Scientist: The target is a carrier domain-containing protein from a Rhodothermaceae bacterium: MATTEQRFQSLLEQHLGISDPDAINSSASDLGINSVDAVSFLKEVCNEFNVNITPEDAVNLGSMRAVVDHIEAGG

The starting binder is a nanobody, numbered sequentially: QVQLVESGGGLVQAGGSLRLSCAASGIDVSDNFMAWYRQDPGKQRALVARISIDGSTEYDDSVKGRFTISRDNAKNTVHLQMNSLKPEDTAVYYCNAISLERWEIYWGQGTQVTVSS

Structure prediction before any mutation:
């Protein structure tokens, strides 16, 4: 079974072309993810994990790592 | 530095209209989630309307059909057209911006809307 982190990384590769294994520890701006792509990616994350994470939630969580941890805790 | 400045609040009779404006600097309203929140005394701020980067909108059920959020990219402003106002709409209204790119949330200082019976 793929972990939440592995599934999240797969979405980064599939939708944004980001294959860096440490990507979830980086900021969206450091990865070159613009506003439009960040919105689209958040939607794909919500669809993959069946969660409702608003843009406000994502920003308050503070990092992609924190989003992954939030999903693991049941969203 | 980012600044959001609201205007257009005031006192209005029930059934009337107001148009709130939010002037942004330091960010582009076209590149961010822009929203209006309201705050009642002793409560947390609650979403009233949001406009996403792609232009899609979201409204609290209590204001659907009465309020319209829009933005003017040339003037870098966001508006809330408030029609058919009710005493229940009385609150402080705040402009809000959310940047996923910067991982930041920005707030204005708020503008009072008071709807009298």
């Amino acid at each position: 079974m793929a972990t939440t982190e592995q599934r999240f990384q797969s979405l980064l590769e599939q939708h944004l072309g980001i294959s860096d294994p440490d990507a979830i520890n980086s900021s969206a701006s450091d990865l070159g993810i613009n506003s439009v792509d960040a919105v689209s990616f958040l939607k794909e994350v919500c669809n993959e994990f069946n969660v409702n994470i608003t843009p406000e939630d994502a920003v308050n969580l503070g990092s992609m790592r924190a989003v992954v941890d939030h999903i693991e805790a049941g969203g | 530095q980012v600044q959001l400045v609201e205007s257009g609040g005031g006192l209005v009779q029930a059934g009337g209209s107001l148009r709130l404006s939010c002037a942004a600097s330091g960010i582009d309203v076209s590149d961010n989630f822009m929203a209006w929140y309201r705050q009642d005394p002793g409560k947390q701020r609650a979403l009233v309307a949001r406009i996403s980067i792609d232009g899609s909108t979201e409204y609290d059920d209590s204001v659907k059909g009465r309020f319209t959020i829009s933005r003017d990219n040339a003037k870098n402003t966001v508006h809330l057209q408030m029609n058919s106002l009710k005493p229940e709409d009385t609150a402080v209204y705040y402009c809000n911006a959310i940047s996923l790119e910067r991982w930041e949330i920005y707030w204005g200082q708020g503008t009072q809307v008071t709807v009298s019976s």

Colleague: All structures and binding effects here are computed and would need experimental confirmation.

Scientist: Would D31V+S99D+L100D make a stronger or weaker binder?

Colleague: Weaker, by prediction, with no reliable pose. In the starting design, CDR1's Asp31 hydrogen-bonds through its backbone to target Ser35. In CDR3, Ser99 grazes target Val59, and Leu100 rests on target Ala38, Val39 and Pro55. A charge on that nonpolar patch may be costly, but the substitutions aren't separated here.

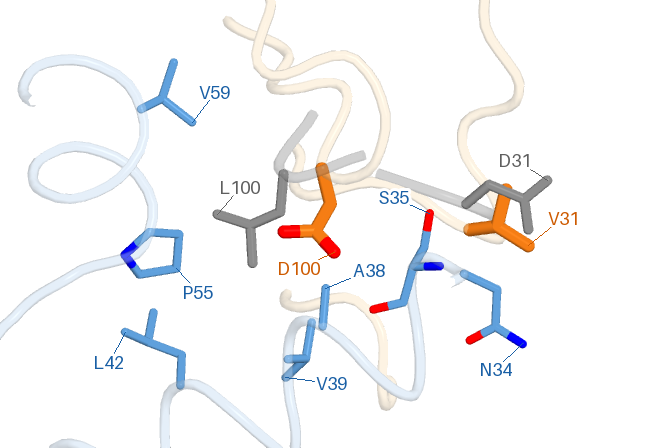
L100D and D31V laid onto the earlier design's pose near target Ser35, Ala38, Val39 and Pro55, with old side chains gray, new ones orange and target residues blue. In every panel, a dashed line is a polar contact in that particular model; the text counts only contacts that most of the models share.

Scientist: Is I105R tolerated without loss of affinity?

Colleague: No, predicted affinity falls. Ile105 in CDR3 lies against target Val59, while the arginine variant has no convincing placement. A charged side chain probably suits that hydrophobic contact poorly.

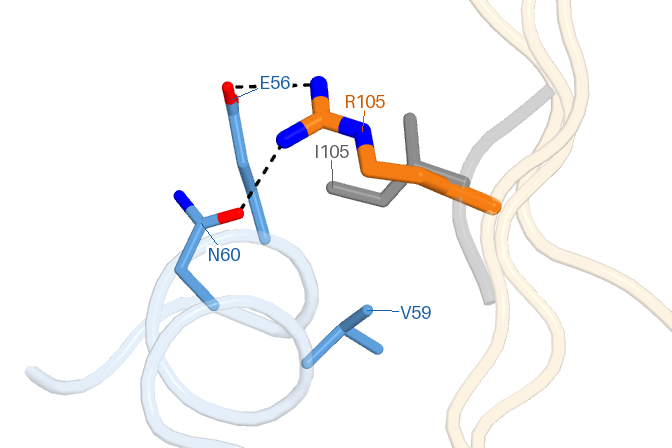
I105R near target Glu56, Val59 and Asn60.

Scientist: Should D31N+E101R+I105Y bind worse than the parent?

Colleague: Yes, it is expected to, and its pose is uncertain. It alters Asp31 and CDR3's Glu101, both hydrogen-bonded to target Ser35, and puts a large ring where Ile105 meets target Val59. Any of these could be responsible.

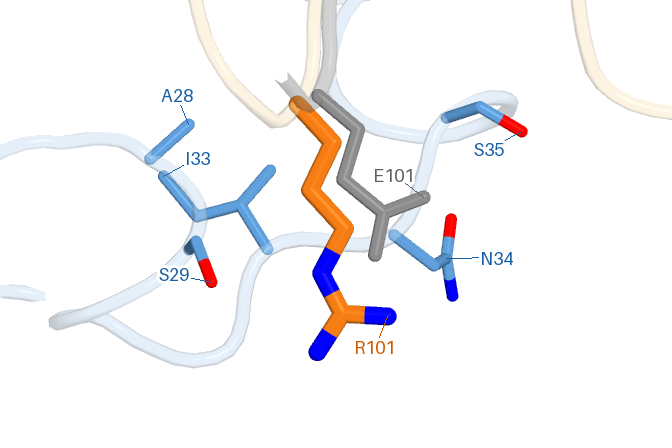
E101R near target Ser29, Asn34 and Ser35.

Scientist: What is the expected outcome of I53Y?

Colleague: Likely impaired binding. Ile53 in CDR2 touches target Ser35, and with tyrosine this parent yields no dependable complex. The contacts don't reveal why.

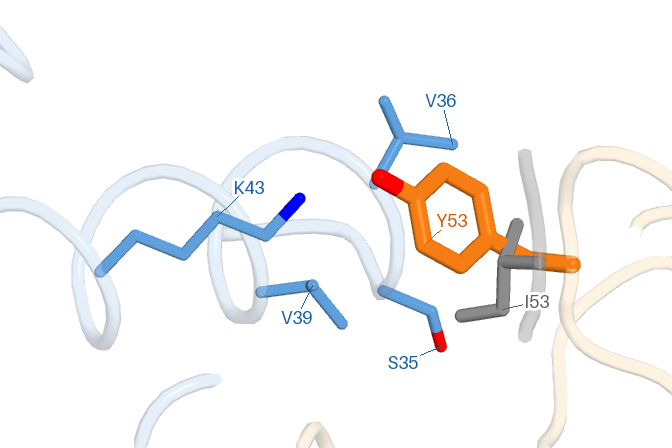
I53Y near target Ser35, Val36 and Val39.

Scientist: Is binding lost with I98L+E101T+W103Q?

Colleague: No, predicted binding improves, and this becomes the parent. Within CDR3, Leu98 keeps isoleucine's contacts with target Pro55, Glu56 and Val59. Thr101 trades glutamate's hydrogen bond to target Ser35 for packing against Ala28, Ser29 and Ser35, plus a backbone-to-backbone bond with Ser29. Gln103 touches only target Gly62, whereas tryptophan also covered Ala58, Val59 and Ser63.

Elsewhere, Asp31 bonds to target Ser35 through its side chain instead of its backbone, and framework Tyr37 loses its bond to target Glu56. The closer fit at 101 may help, though this design alone can't assign credit.

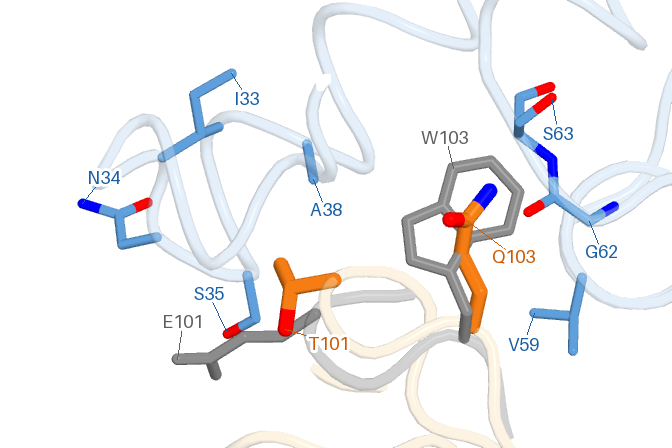
W103Q and E101T near target Ser35, Val59, Gly62 and Ser63.

Scientist: Would you call L100Y stronger or weaker?

Colleague: Much weaker, in the prediction, with no trustworthy pose. Leucine fits against target Ala38, Val39 and Pro55, where a rigid ring with a polar tip may be hard to accommodate.

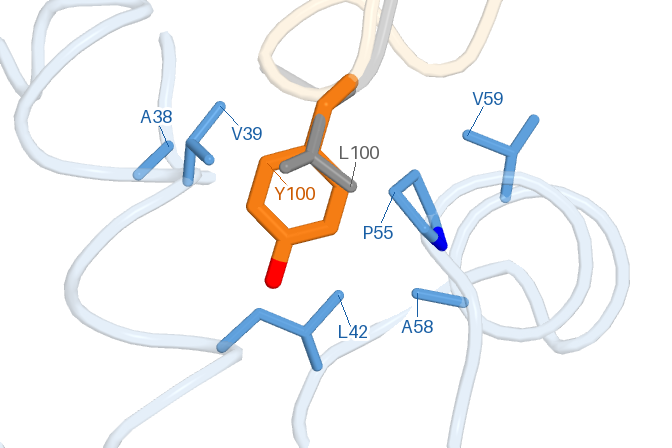
L100Y near target Ala38, Val39 and Pro55.

Scientist: Does affinity hold up with L98V?

Colleague: No, computed affinity drops. The shorter valine still touches target Pro55 and Glu56 but misses Val59, and Thr101 loses its hold on target Ala28 and Ser29. Tyr37 regains its bond to target Glu56, Ile53 reaches target Val39, and binder Asp54 forms a salt bridge with target Lys43, but these apparently don't compensate.

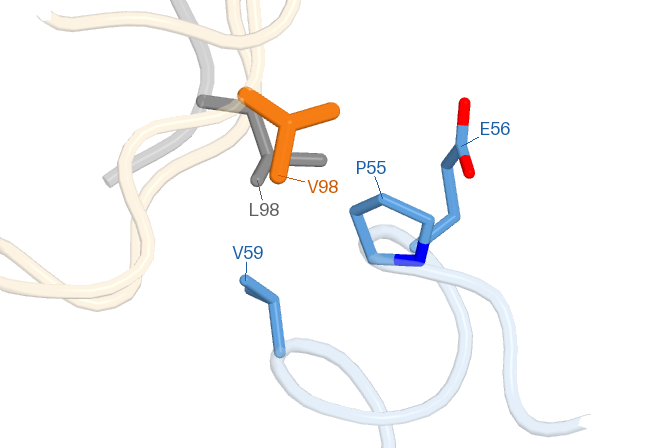
L98V near target Pro55, Glu56 and Val59.

Scientist: Should D31S bind worse than the parent?

Colleague: Yes, far worse by prediction, with no settled pose. Asp31's side chain hydrogen-bonds to target Ser35. Serine can hydrogen-bond too, but may lack the reach or charge needed.

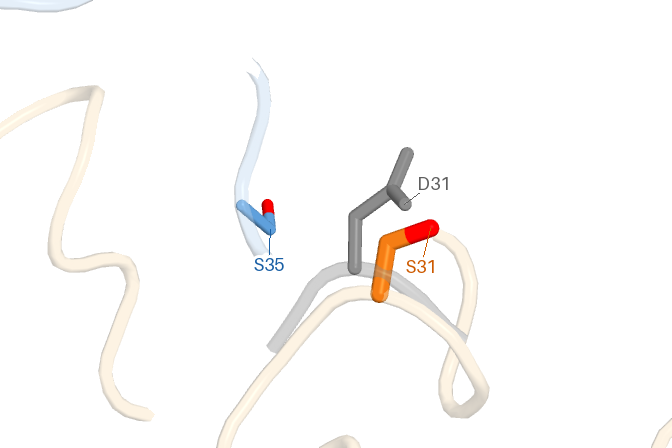
D31S beside target Ser35.

Scientist: What do you expect from L100F?

Colleague: Binding is likely to be severely impaired. Phenylalanine is hydrophobic like the leucine on target Ala38, Val39 and Pro55, yet no credible complex emerges. Tyrosine's hydroxyl therefore probably wasn't the whole problem, and shape seems to matter.

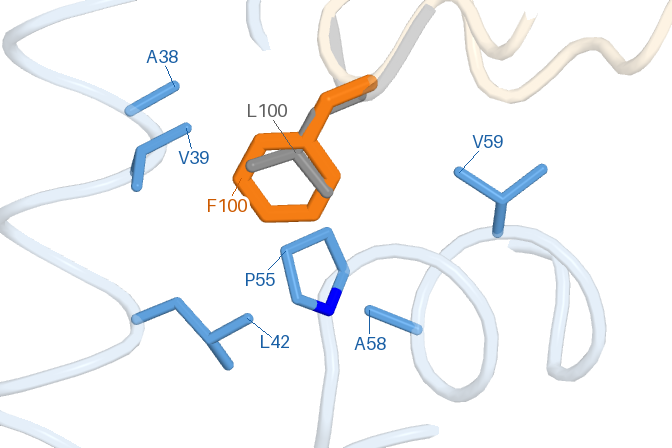
L100F near target Ala38, Val39 and Pro55.

Scientist: Does R50K+L100V+E104D cost binding?

Colleague: Yes, predicted binding declines sharply, and the pose is unresolved. Arg50 in CDR2 forms a salt bridge with target Glu56, Leu100 covers the nonpolar patch, and CDR3's Glu104 just brushes target Val59. Each replacement keeps the chemical class but shortens the reach, and their effects can't be disentangled.

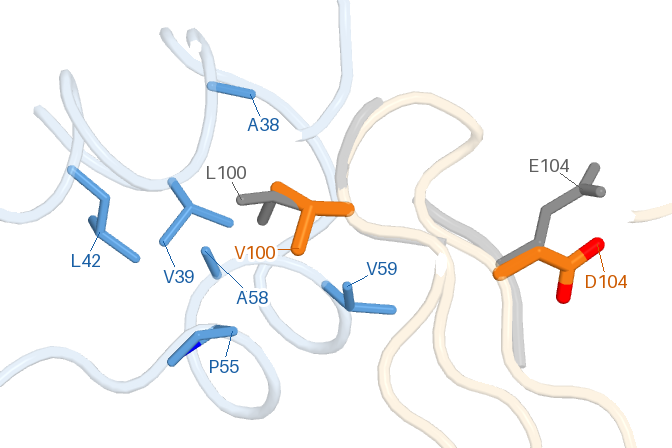
L100V and E104D near target Ala38, Val39, Pro55 and Val59.

Scientist: Would L98T give a stronger or weaker binder?

Colleague: A weaker one, as modelled. Threonine retains leucine's contacts with target Pro55, Glu56 and Val59. Tyr37 bonds to target Glu56, and Arg50 and Ile53 reach target Pro55 and Val39 respectively, but Thr101 stops packing on target Ala28 and Ser29. Like valine, threonine branches next to the backbone, which might shift CDR3.

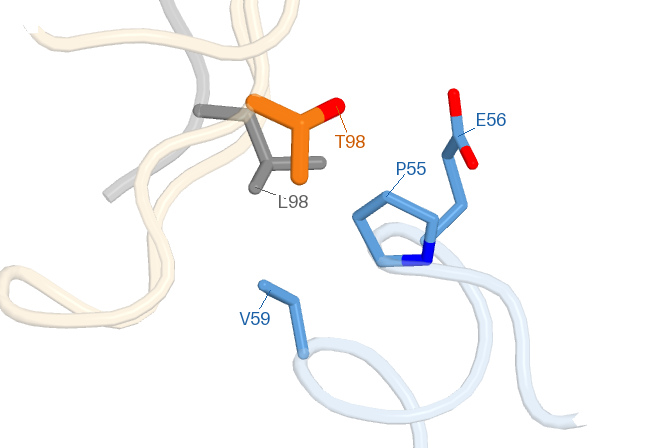
L98T near target Pro55, Glu56 and Val59.

Scientist: Is T101E tolerated?

Colleague: No, predicted affinity falls steeply, leaving no reliable pose. Thr101 nestles against target Ala28, Ser29 and Ser35, with its backbone bonded to Ser29. Restoring the longer, charged glutamate probably disturbs that fit, suggesting threonine matters in this parent.

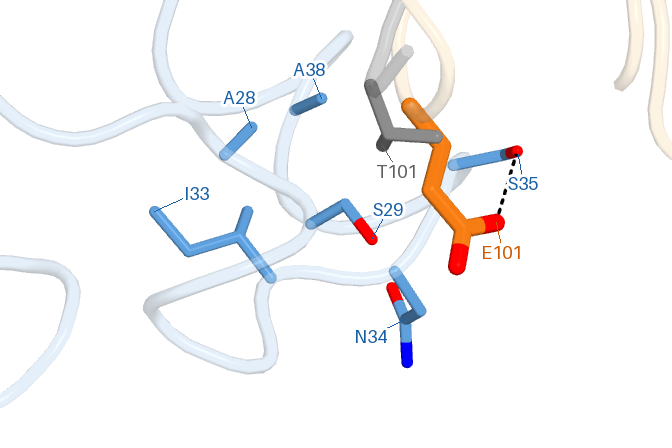
T101E near target Ala28, Ser29 and Ser35.

Scientist: Should F33W bind worse than the parent?

Colleague: No, it is predicted to bind better and is carried forward. Tryptophan at this CDR1 position meets target Val39 and Pro55, as phenylalanine did, perhaps covering them more fully. Asp31 adds backbone-mediated hydrogen bonds with target Ser35, and Leu100 reaches target Val59. The gain comes despite losing Arg50's salt bridge to target Glu56 and Leu98's contact with target Pro55.

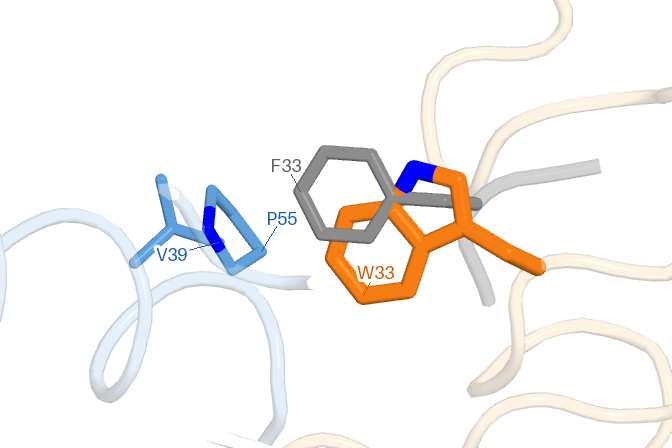
F33W beside target Val39 and Pro55.

Scientist: What is the outlook for L100M?

Colleague: Predicted binding is greatly impaired, without a convincing pose. Leu100 now spans target Ala38, Val39, Pro55 and Val59. Methionine is similar in size but unbranched and more flexible, so the patch seems to favor leucine's particular shape.

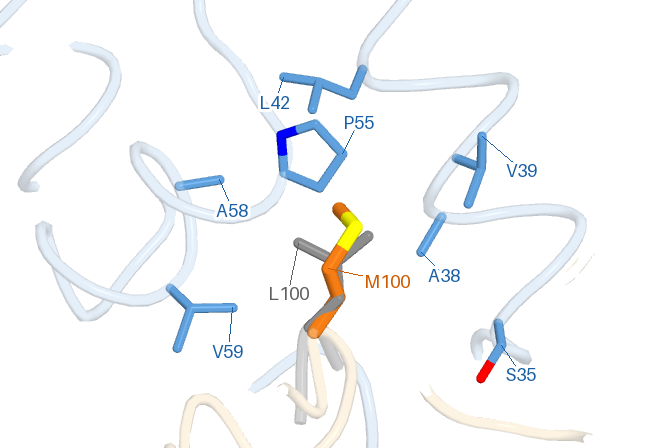
L100M near target Ala38, Val39, Pro55 and Val59.

Scientist: Is binding lost with D31R?

Colleague: Yes, computed binding falls a long way, and no dependable placement is found. Asp31 packs against target Ser35 and hydrogen-bonds to both its side chain and backbone. Long, positive arginine presumably can't reproduce that arrangement, which may also be what serine missed.

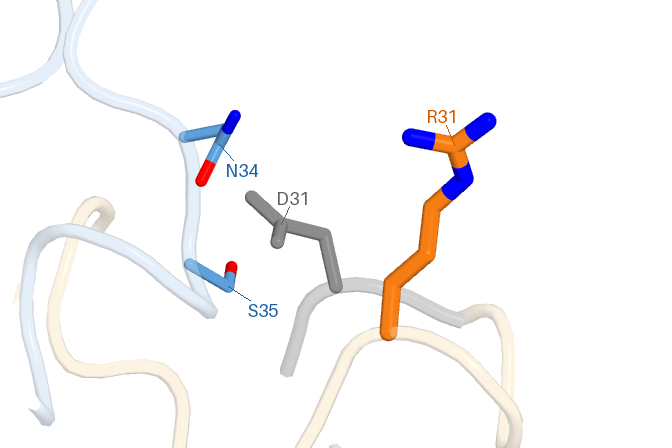
D31R near target Asn34 and Ser35.

Scientist: With S99D alone, is the binder stronger or weaker?

Colleague: Weaker, according to the prediction. Either residue only skims target Val59. Arg50 recovers its salt bridge with target Glu56, but Asp31 loses its side-chain bonds to target Ser35. The effect looks indirect, and the local contact doesn't explain it.

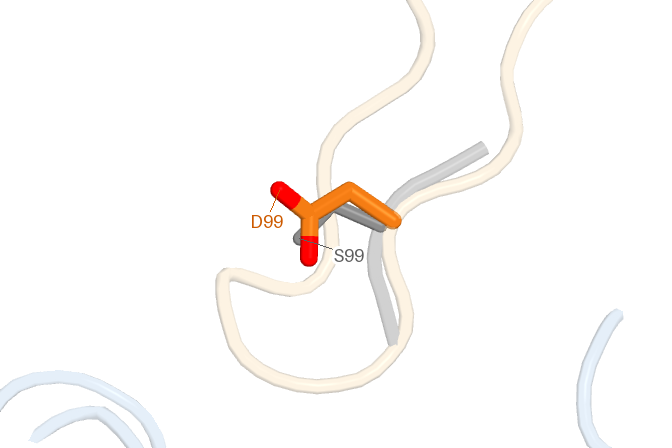
S99D, with no target residue close enough to be drawn.

Scientist: Is I53Y tolerated in the current parent?

Colleague: Yes, predicted affinity even improves, making this the new parent. Ile53 touches target Ser35 and Val36, and the larger ring extends along that helix to Val39. Asp31 gains contact with target Asn34, while Thr101 leaves target Ser35. The same substitution hurt the starting design, so its value evidently depends on the other changes.

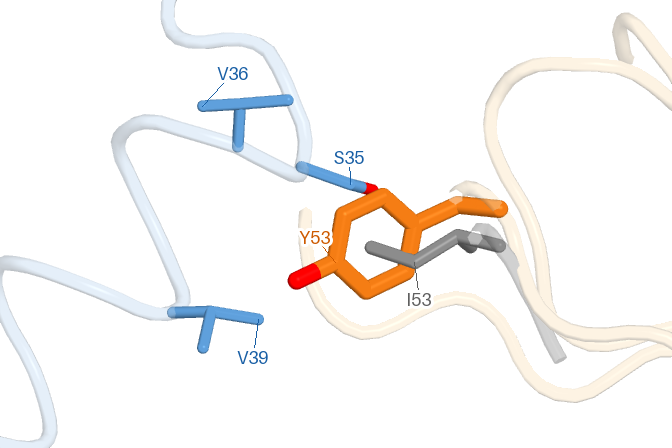
I53Y near target Ser35, Val36 and Val39.

Scientist: Should L98I bind worse than the parent?

Colleague: Yes, much worse in the prediction, with no credible pose. Leu98 lies against target Glu56 and Val59. Isoleucine sat here originally, but like valine and threonine it branches near the backbone, which the remodelled CDR3 may tolerate poorly.

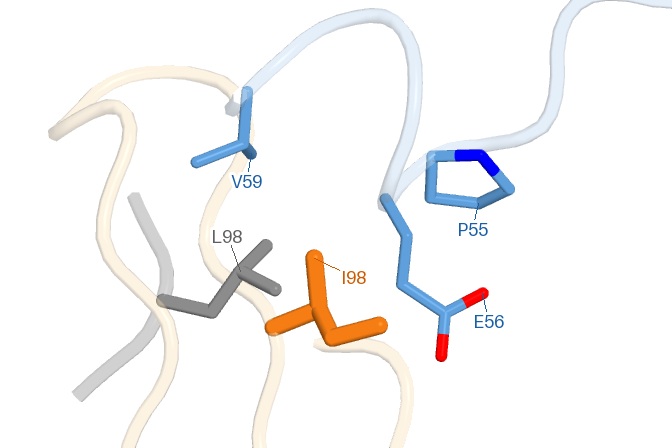
L98I near target Pro55, Glu56 and Val59.

Scientist: Which design is best overall?

Colleague: The one carrying F33W+I53Y+I98L+E101T+W103Q. It is predicted to bind far better than the start, with a confidently modelled interface: QVQLVESGGGLVQAGGSLRLSCAASGIDVSDNWMAWYRQDPGKQRALVARISYDGSTEYDDSVKGRFTISRDNAKNTVHLQMNSLKPEDTAVYYCNALSLTRQEIYWGQGTQVTVSS

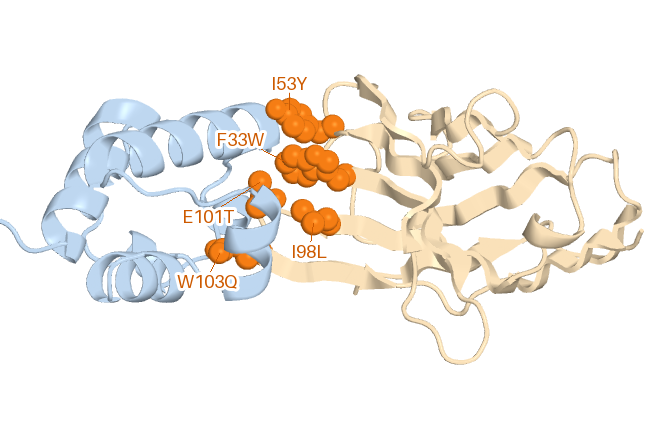
The whole final complex, with the target pale blue, the binder pale orange and side chains that differ from the start as orange spheres.

Scientist: What does this target want from a binder?

Colleague: The predictions favor well-fitted hydrophobic side chains on its helices. Binder Leu100 covers target Ala38, Val39, Pro55 and Val59, with Leu98 and Ile105 also on Val59. Trp33 lies over target Val39 and Pro55, and Tyr53, given the other substitutions, along target Ser35, Val36 and Val39.

Compact polar residues supply the hydrogen bonds: Asp31 to target Ser35, and Thr101, through its backbone, to the backbone of target Ala28 and Ser29. In the final model, Gln103 also bonds to the backbone of target Ala58, Ser63 and Met64, although its contribution is never isolated. The salt bridge to target Glu56 appears dispensable.

The predictions argue against replacing Leu100, even with another hydrophobic residue, and against branching near the backbone at 98. They also disfavor serine or arginine at 31, aspartate at 99, glutamate at 101 and arginine at 105.